Shaping a Minibinder for a Tateyamaria Methyltransferase

A tryptophan sits among small alanines on one helix of our target, a class I SAM-dependent methyltransferase from Tateyamaria. Around that helix lie flexible-looking loops and strands bearing charged side chains, and together they formed the site for a 65-residue minibinder. Nothing here was made or tested in a lab, so every structure and binding effect is a computed prediction.

Target sequence: MPAEPLGIRWAAIDPARIWSGVTHWFPPPPARVLDVGAGTGRDAAWFASLGYDVDCVEPDRSLWPDGAAWGQDALPDLEGVTGPYDLITICAVWHLVPEPAWRAAFARLGDLASSEGRLILSLRCPPIRDAGQVIATAAAAGWHPAHHQRRASVQPGNRDAGVMWDWCVFSRVAQGHGPRKLAVT

Starting binder: MRYTRQEVINIVGLSLIRKGYVKILEKKDGKYYAIDKKGKRHQIPKYLFKVLKKNFPDLLEVRED

Structure prediction before any mutation:
């Protein structure tokens, strides 16, 4: 897919709509977030506005905002980042990770997570038609499943193309799964 | 490569401004807009309007009803 430069159409997409089904699982701010596949920084700027410190990795430098020094890094290795992270987000990226690398990716993410860290993925369907395989692989690597929901894309072009997203939430700790209470305030 | 939340805001916000995608911020009838350097009006999310207004008051004109 050709890289889209930073532009106002990018800025018009509201992350609150994209993330609305999973914001309950965000840790209370302040917290440290790793944004895997940060692209132009759309979501990172939104996380920052919510009170999070965000480290960004994006292998495609053509997507970086002007003047950014994102980590030029990718799954499964993520060699240039150092944890711990309270939240790791992998939005619209997992379908680019070959299946043989999934176990290594989840293991590396586990090393990067804080003891109560949470991991949130969005899985593009197609090509990932069975989120169950991803979820099972995560569980085998020590990530406890907390939530899964399939949703239509918020972007009209993707919706017209029939793209669906499987949103998956995992935690390092088996207890304490559930919406965070700080969302009430 | 480790950034604070303010550094992320500065990087992303300044990139939008320097590229001419946001010259004027506008709030009208409960909706939020950016007007680019060519005068074209684009609806933007509330959070982005607030962040840009707060952090770049010397670089942007703000119009609110």
């Amino acid at each position: 897919m050709p890289a889209e430069p930073l532009g106002i159409r990018w800025a018009a997409i509201d992350p609150a709509r994209i993330w609305s089904g999973v914001t309950h699982w965000f840790p209370p701010p302040p917290a440290r977030v790793l944004d895997v596949g940060a692209g132009t920084g759309r979501d990172a700027a939104w996380f920052a506005s919510l009170g999070y410190d965000v480290d960004c990795v994006e292998p495609d430098r053509s997507l970086w905002p002007d003047g950014a020094a994102w980590g030029q890094d990718a799954l499964p290795d993520l060699e240039g980042v150092t944890g711990p992270y309270d939240l790791i987000t992998i939005c619209a990226v997992w379908h680019l990770v070959p299946e043989p690398a999934w176990r290594a990716a989840f293991a590396r993410l586990g090393d990067l997570a804080s003891s109560e860290g949470r991991l949130i993925l969005s899985l593009r369907c197609p090509p990932i038609r069975d989120a169950g395989q991803v979820i099972a692989t995560a569980a085998a690597a020590g990530w406890h499943p907390a939530h899964h929901q399939r949703r239509a894309s918020v972007q009209p072009g993707n919706r017209d193309a029939g793209v669906m997203w499987d949103w998956c939430v995992f935690s390092r700790v088996a207890q304490g799964h559930g919406p965070r209470k700080l969302a009430v305030t | 490569m480790r950034y604070t939340r303010q550094e992320v805001i500065n990087i992303v916000g300044l990139s939008l401004i320097r590229k001419g995608y946001v010259k004027i911020l506008e709030k009208k009838d409960g909706k939020y807009y950016a007007i680019d350097k060519k005068g074209k009006r684009h609806q933007i999310p509330k959070y982005l309007f607030k962040v840009l207004k707060k952090n770049f008051p010397d670089l942007l004109e703000v119009r609110e009803d």

In the starting model, the binder's first helix lay across the target's Gly41, Ala44, Ala45 and Ala48. The binder's N-terminal end met the target's Arg32, Asp53 and Asp55, and its second helix began near the target's Ala11 and Pro15. Each round applied swaps chosen by a script to the current lead, the best design up to then.

Round 1. With arginine 2 swapped to histidine, the binder was predicted to bind better. Arg2, in the opening loop, had formed a salt bridge with the target's Asp55 and a hydrogen bond to its Thr82 backbone, but sat close to its positively charged Arg32. Histidine hydrogen-bonded to both Arg32 and Asp55, and easing the charge repulsion may have helped in this setting. This became the current lead.

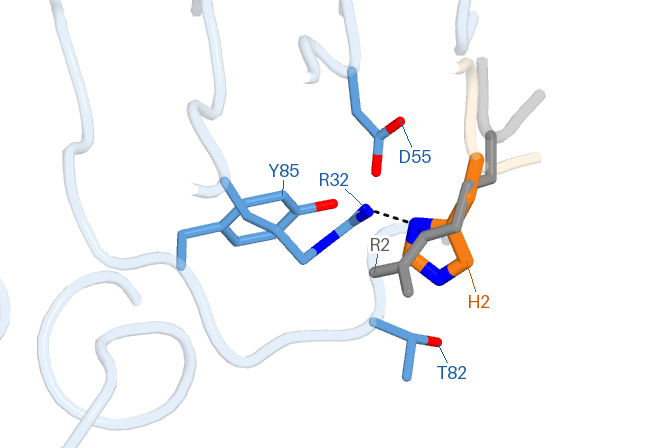
Arginine 2 to histidine near the target's Arg32, Asp55 and Thr82, with the old side chain gray, the new one orange and target residues blue. Dashes in these pictures mark polar contacts in a single prediction; the text goes by what most predictions agree on, which may be fewer bonds.

Round 2. Changing tyrosine 47 to isoleucine sharply decreased predicted affinity. From the second helix, the tyrosine had rested against the target's Pro15 and Trp46 and hydrogen-bonded to its Arg42 backbone. The variant could not be placed reliably on the target, perhaps because a short, branched side chain cannot cover the same surface as a ring.

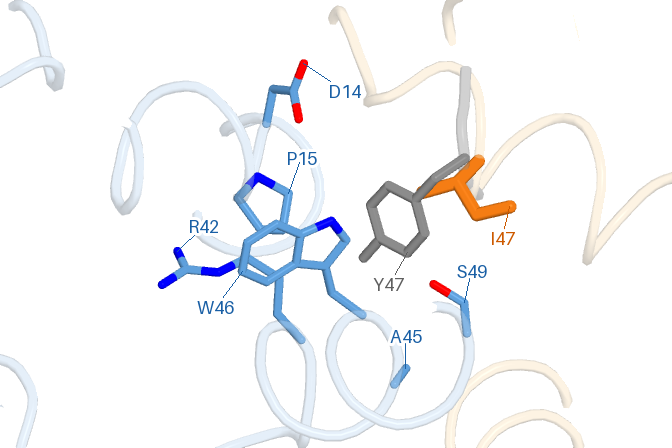
Tyrosine 47 to isoleucine, with the target's Pro15, Arg42 and Trp46.

Round 3. Tyrosine 3 to glutamine, proline 45 to tyrosine and tyrosine 47 to phenylalanine together scored far below the current lead. Gln3 lost the backbone hydrogen bond to the target's Asp55 and the contact with its Trp70. Phe47 left the target's Pro15 and Trp46 for Ser49. The binder's new Tyr45 spread along the target from Trp10 to Pro15, but that evidently did not compensate. No single swap could be blamed.

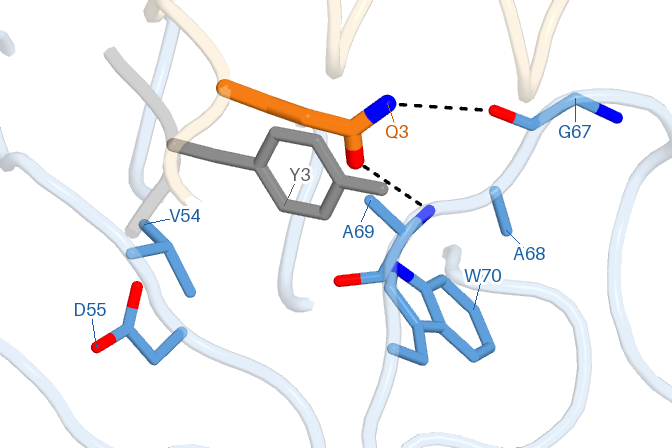
Tyrosine 3 to glutamine beside the target's Asp55, Gly67, Ala69 and Trp70.

Round 4. A design combining lysine 19 to glutamine, tyrosine 47 to isoleucine and leucine 48 to tyrosine was predicted to bind much worse. Lys19, on the first helix, had formed a salt bridge with the target's Asp66, and Leu48 had touched its Ala11. No trustworthy binding arrangement emerged. Ile47 had already done that alone, so the other swaps were hard to judge.

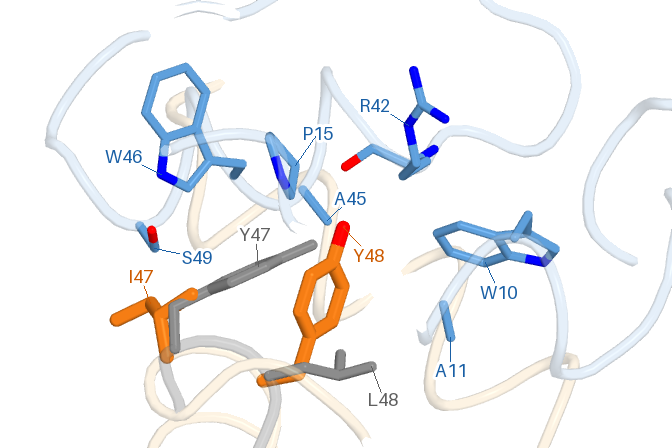
Tyrosine 47 to isoleucine and leucine 48 to tyrosine, overlaid on the earlier pose near the target's Ala11, Pro15 and Trp46.

Round 5. Predicted affinity stayed about level after swapping tyrosine 21 to isoleucine. This loop position kept its contacts with the target's Leu6, Gly7 and Ile8 while losing a hydrogen bond to the Leu6 backbone. Neither the ring nor that bond appeared essential, and the current lead stayed.

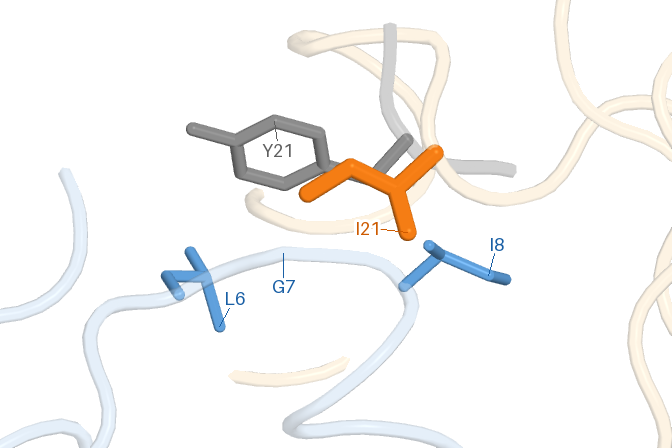
Tyrosine 21 to isoleucine against the target's Leu6, Gly7 and Ile8.

Round 6. Leucine 48 to asparagine, on its own, scored far below the current lead. The leucine had leaned on the target's Ala11, and without it the complex could not be modelled with confidence. A polar amide probably suits that nonpolar spot poorly, though so modest a contact may not explain the whole loss.

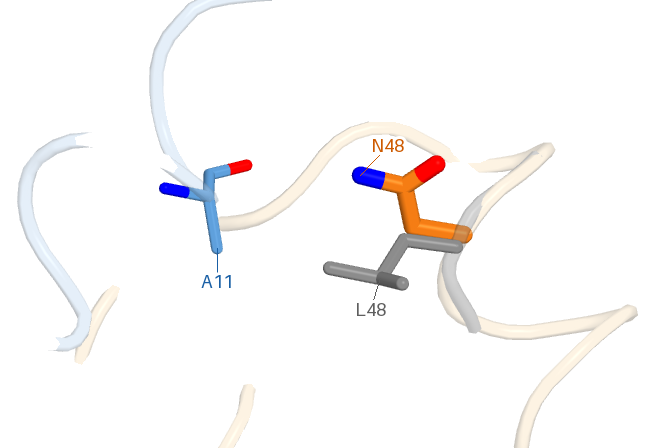
Leucine 48 to asparagine, overlaid on the earlier pose next to the target's Ala11.

Round 7. Swapping valine 8 to isoleucine, glutamine 43 to histidine and valine 51 to proline left predicted binding essentially unchanged. The binder's Ile8 kept the target's Ala44 and Ala48 and also reached Val54, while positions 43 and 51 made little contact before or after. The binder's His2 lost its hold on Arg32, so gains and losses may have cancelled. The swaps were not kept.

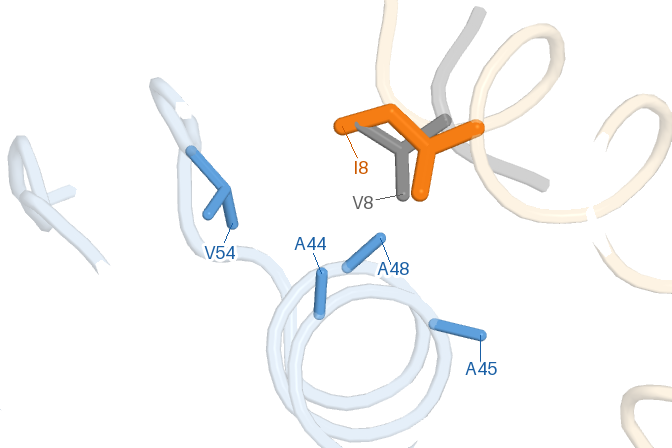
Valine 8 to isoleucine among the target's Ala44, Ala48 and Val54.

Round 8. Changing tyrosine 47 to tryptophan increased predicted affinity. The larger ring kept the target's Pro15 and Trp46, added Ala45, and traded the hydrogen bond to the Arg42 backbone for one to Asp14. Tryptophan offers a broad nonpolar face with a hydrogen-bond donor on its edge, a pairing that seemed to suit this patch. The design became the current lead.

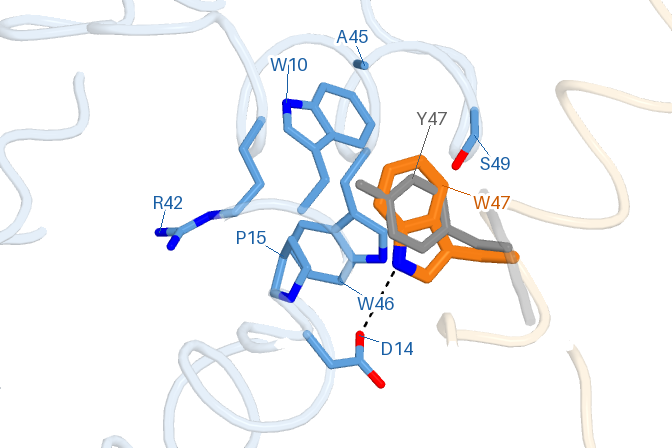
Tyrosine 47 to tryptophan, with the target's Asp14, Pro15, Ala45 and Trp46.

Round 9. With leucine 16 to phenylalanine, glutamine 43 to phenylalanine and leucine 48 to isoleucine, the binder was predicted to bind far worse. Positions 16 and 48 touched the target's Trp10 both before and after, and position 43 only grazed the surface. Along the first helix, however, Ile11, Val12 and Ser15 lost contacts with the target's Trp70, Trp10 and Asp66, respectively. The new shapes may have nudged that helix out of place.

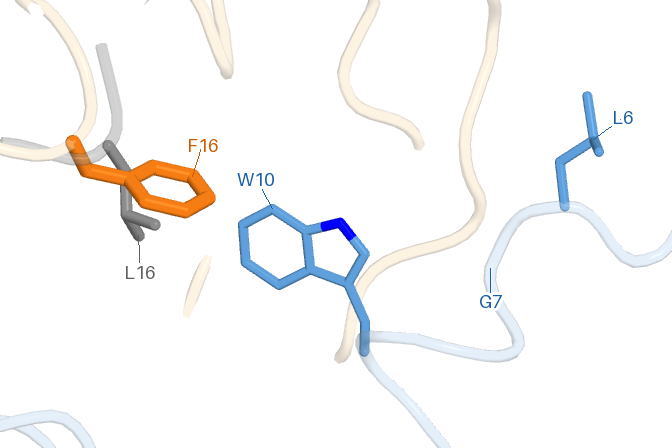
Leucine 16 to phenylalanine near the target's Leu6, Gly7 and Trp10.

Round 10. Histidine 2 to glutamine, lysine 19 to histidine and glutamine 43 to methionine scored below the current lead. Gln2 touched the target's Arg32 and Asp55, and Met43 remained peripheral. His19 made a hydrogen bond to the target's Asp66 in place of the salt bridge, and the binder's Ser15 stopped packing there. A looser grip on Asp66 was a plausible cause, but was not isolated.

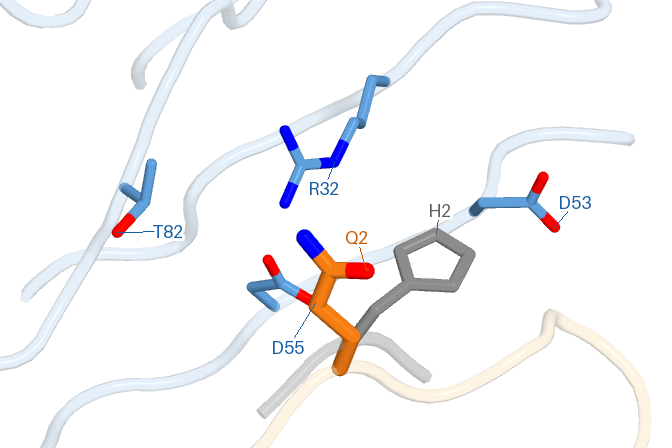
Histidine 2 to glutamine beside the target's Arg32 and Asp55.

Round 11. Predicted affinity decreased steeply when isoleucine 9 went to alanine. The isoleucine had reached from the first helix to the target's Ala48, while alanine made no lasting contact. The binder's Tyr3 and Arg5 also lost their backbone hydrogen bonds to the target's Asp55 and Asp53. The larger side chain probably helped seat this whole end of the binder.

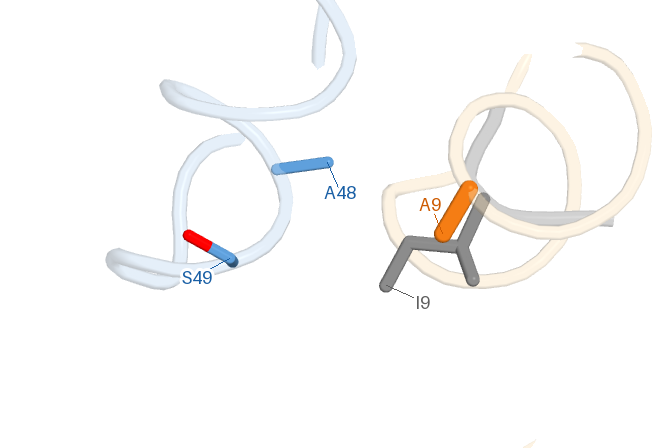
Isoleucine 9 to alanine opposite the target's Ala48 and Ser49.

Round 12. The trio of histidine 2 to glutamate, valine 12 to isoleucine and leucine 48 to isoleucine was predicted to bind much worse. Val12 had nestled among the target's Trp10, Gly41, Ala45 and Trp70, and the variant had no dependable placement. Crowding there, an acid near the target's Asp55, or altered branching at position 48 could each have contributed.

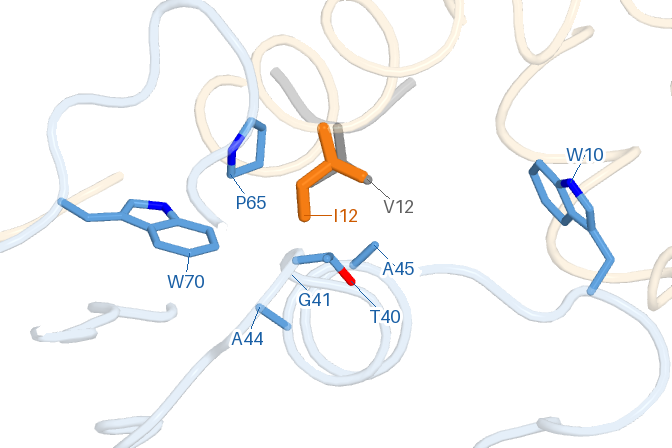
Valine 12 to isoleucine among the target's Trp10, Gly41, Ala45 and Trp70.

Round 13. Tyrosine 3 to tryptophan scored about even with the current lead. It preserved the backbone hydrogen bond to the target's Asp55 and the packing on Ala69, but lost the Ala69 hydrogen bond and the Trp70 contact. Extra ring area brought no apparent benefit, so tyrosine stayed.

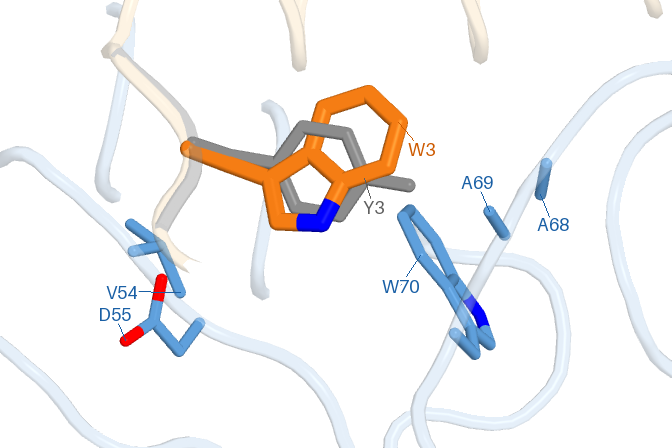
Tyrosine 3 to tryptophan near the target's Asp55, Ala69 and Trp70.

Round 14. After histidine 2 to arginine, tyrosine 21 to glutamate and lysine 50 to glutamate, the binder was predicted to bind better. His2 had by then been touching only the target's Arg32, and arginine restored the Asp55 salt bridge and Thr82 hydrogen bond despite the nearby like charge. Glu21 hydrogen-bonded to the backbone of the target's Ile8, while position 50 stayed off the interface. All three entered the current lead with shared credit, so this did not show that arginine alone beat histidine.

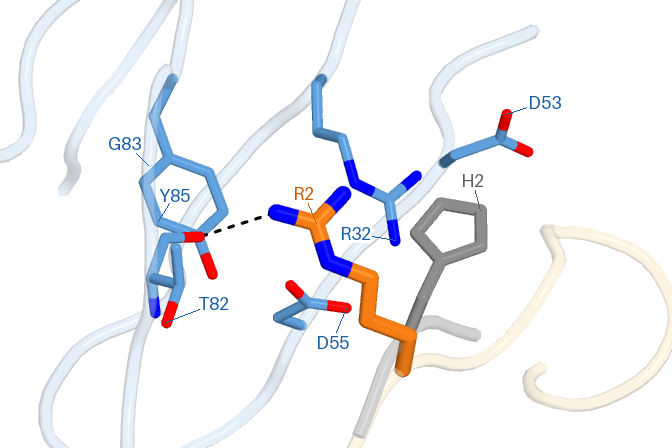
Histidine 2 to arginine, with the target's Arg32, Asp55 and Thr82.

Round 15. Valine 8 to glutamate, isoleucine 44 to valine and leucine 48 to threonine greatly decreased predicted affinity. The original residues had made nonpolar contacts: Val8 with the target's Ala44 and Ala48, Ile44 with its Ile8, and Leu48 with its Ala11. No convincing complex was obtained. Adding charge or polarity to such contacts was probably costly, though the swaps could not be separated.

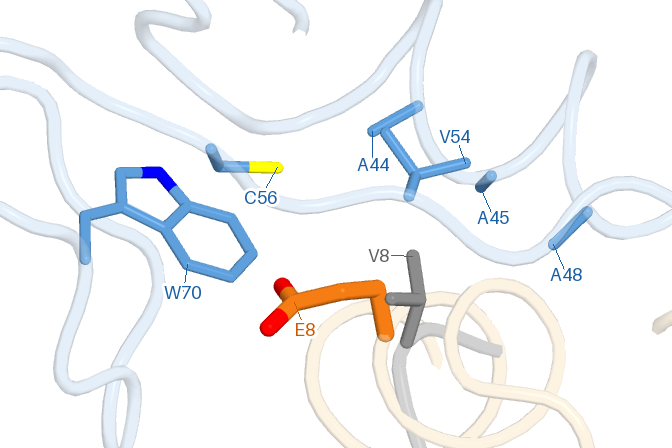
Valine 8 to glutamate, overlaid on the earlier pose by the target's Ala44, Ala48 and Val54.

The best design overall came from round 14. It scored far above the start, with a confidently modelled interface, and differed from it only at Glu21, Trp47 and Glu50.

Final binder: MRYTRQEVINIVGLSLIRKGEVKILEKKDGKYYAIDKKGKRHQIPKWLFEVLKKNFPDLLEVRED

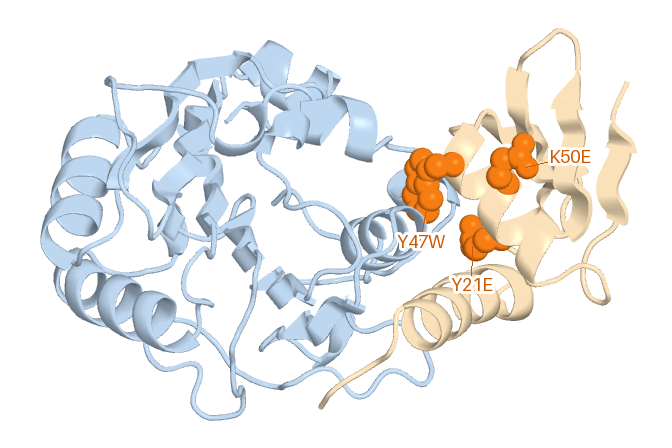
The final complex, with the target pale blue, the binder pale orange and side chains that differ from the start as orange spheres.

For this target, the predictions favor a binder helix that lays nonpolar side chains at positions 8, 9, 11, 12 and 16 across the surface, with enough bulk at 9 to reach the target's Ala48. They favor tryptophan at 47, covering the target's Pro15 and Trp46 while bonding to Asp14, and leucine at 48. At the N-terminal end, the better designs had arginine or histidine at 2, an aromatic ring at 3, and Arg5 facing the target's Asp53. Position 21 accepted varied chemistry.

The clearest things to avoid, by these predictions, are alanine at 9, isoleucine at 47 and asparagine at 48. Every design that replaced Leu48 scored far lower, although most carried other swaps. Charge at 8, extra bulk at 12 or 16, and loss of Lys19 deserve caution too, but each was tried only in combination.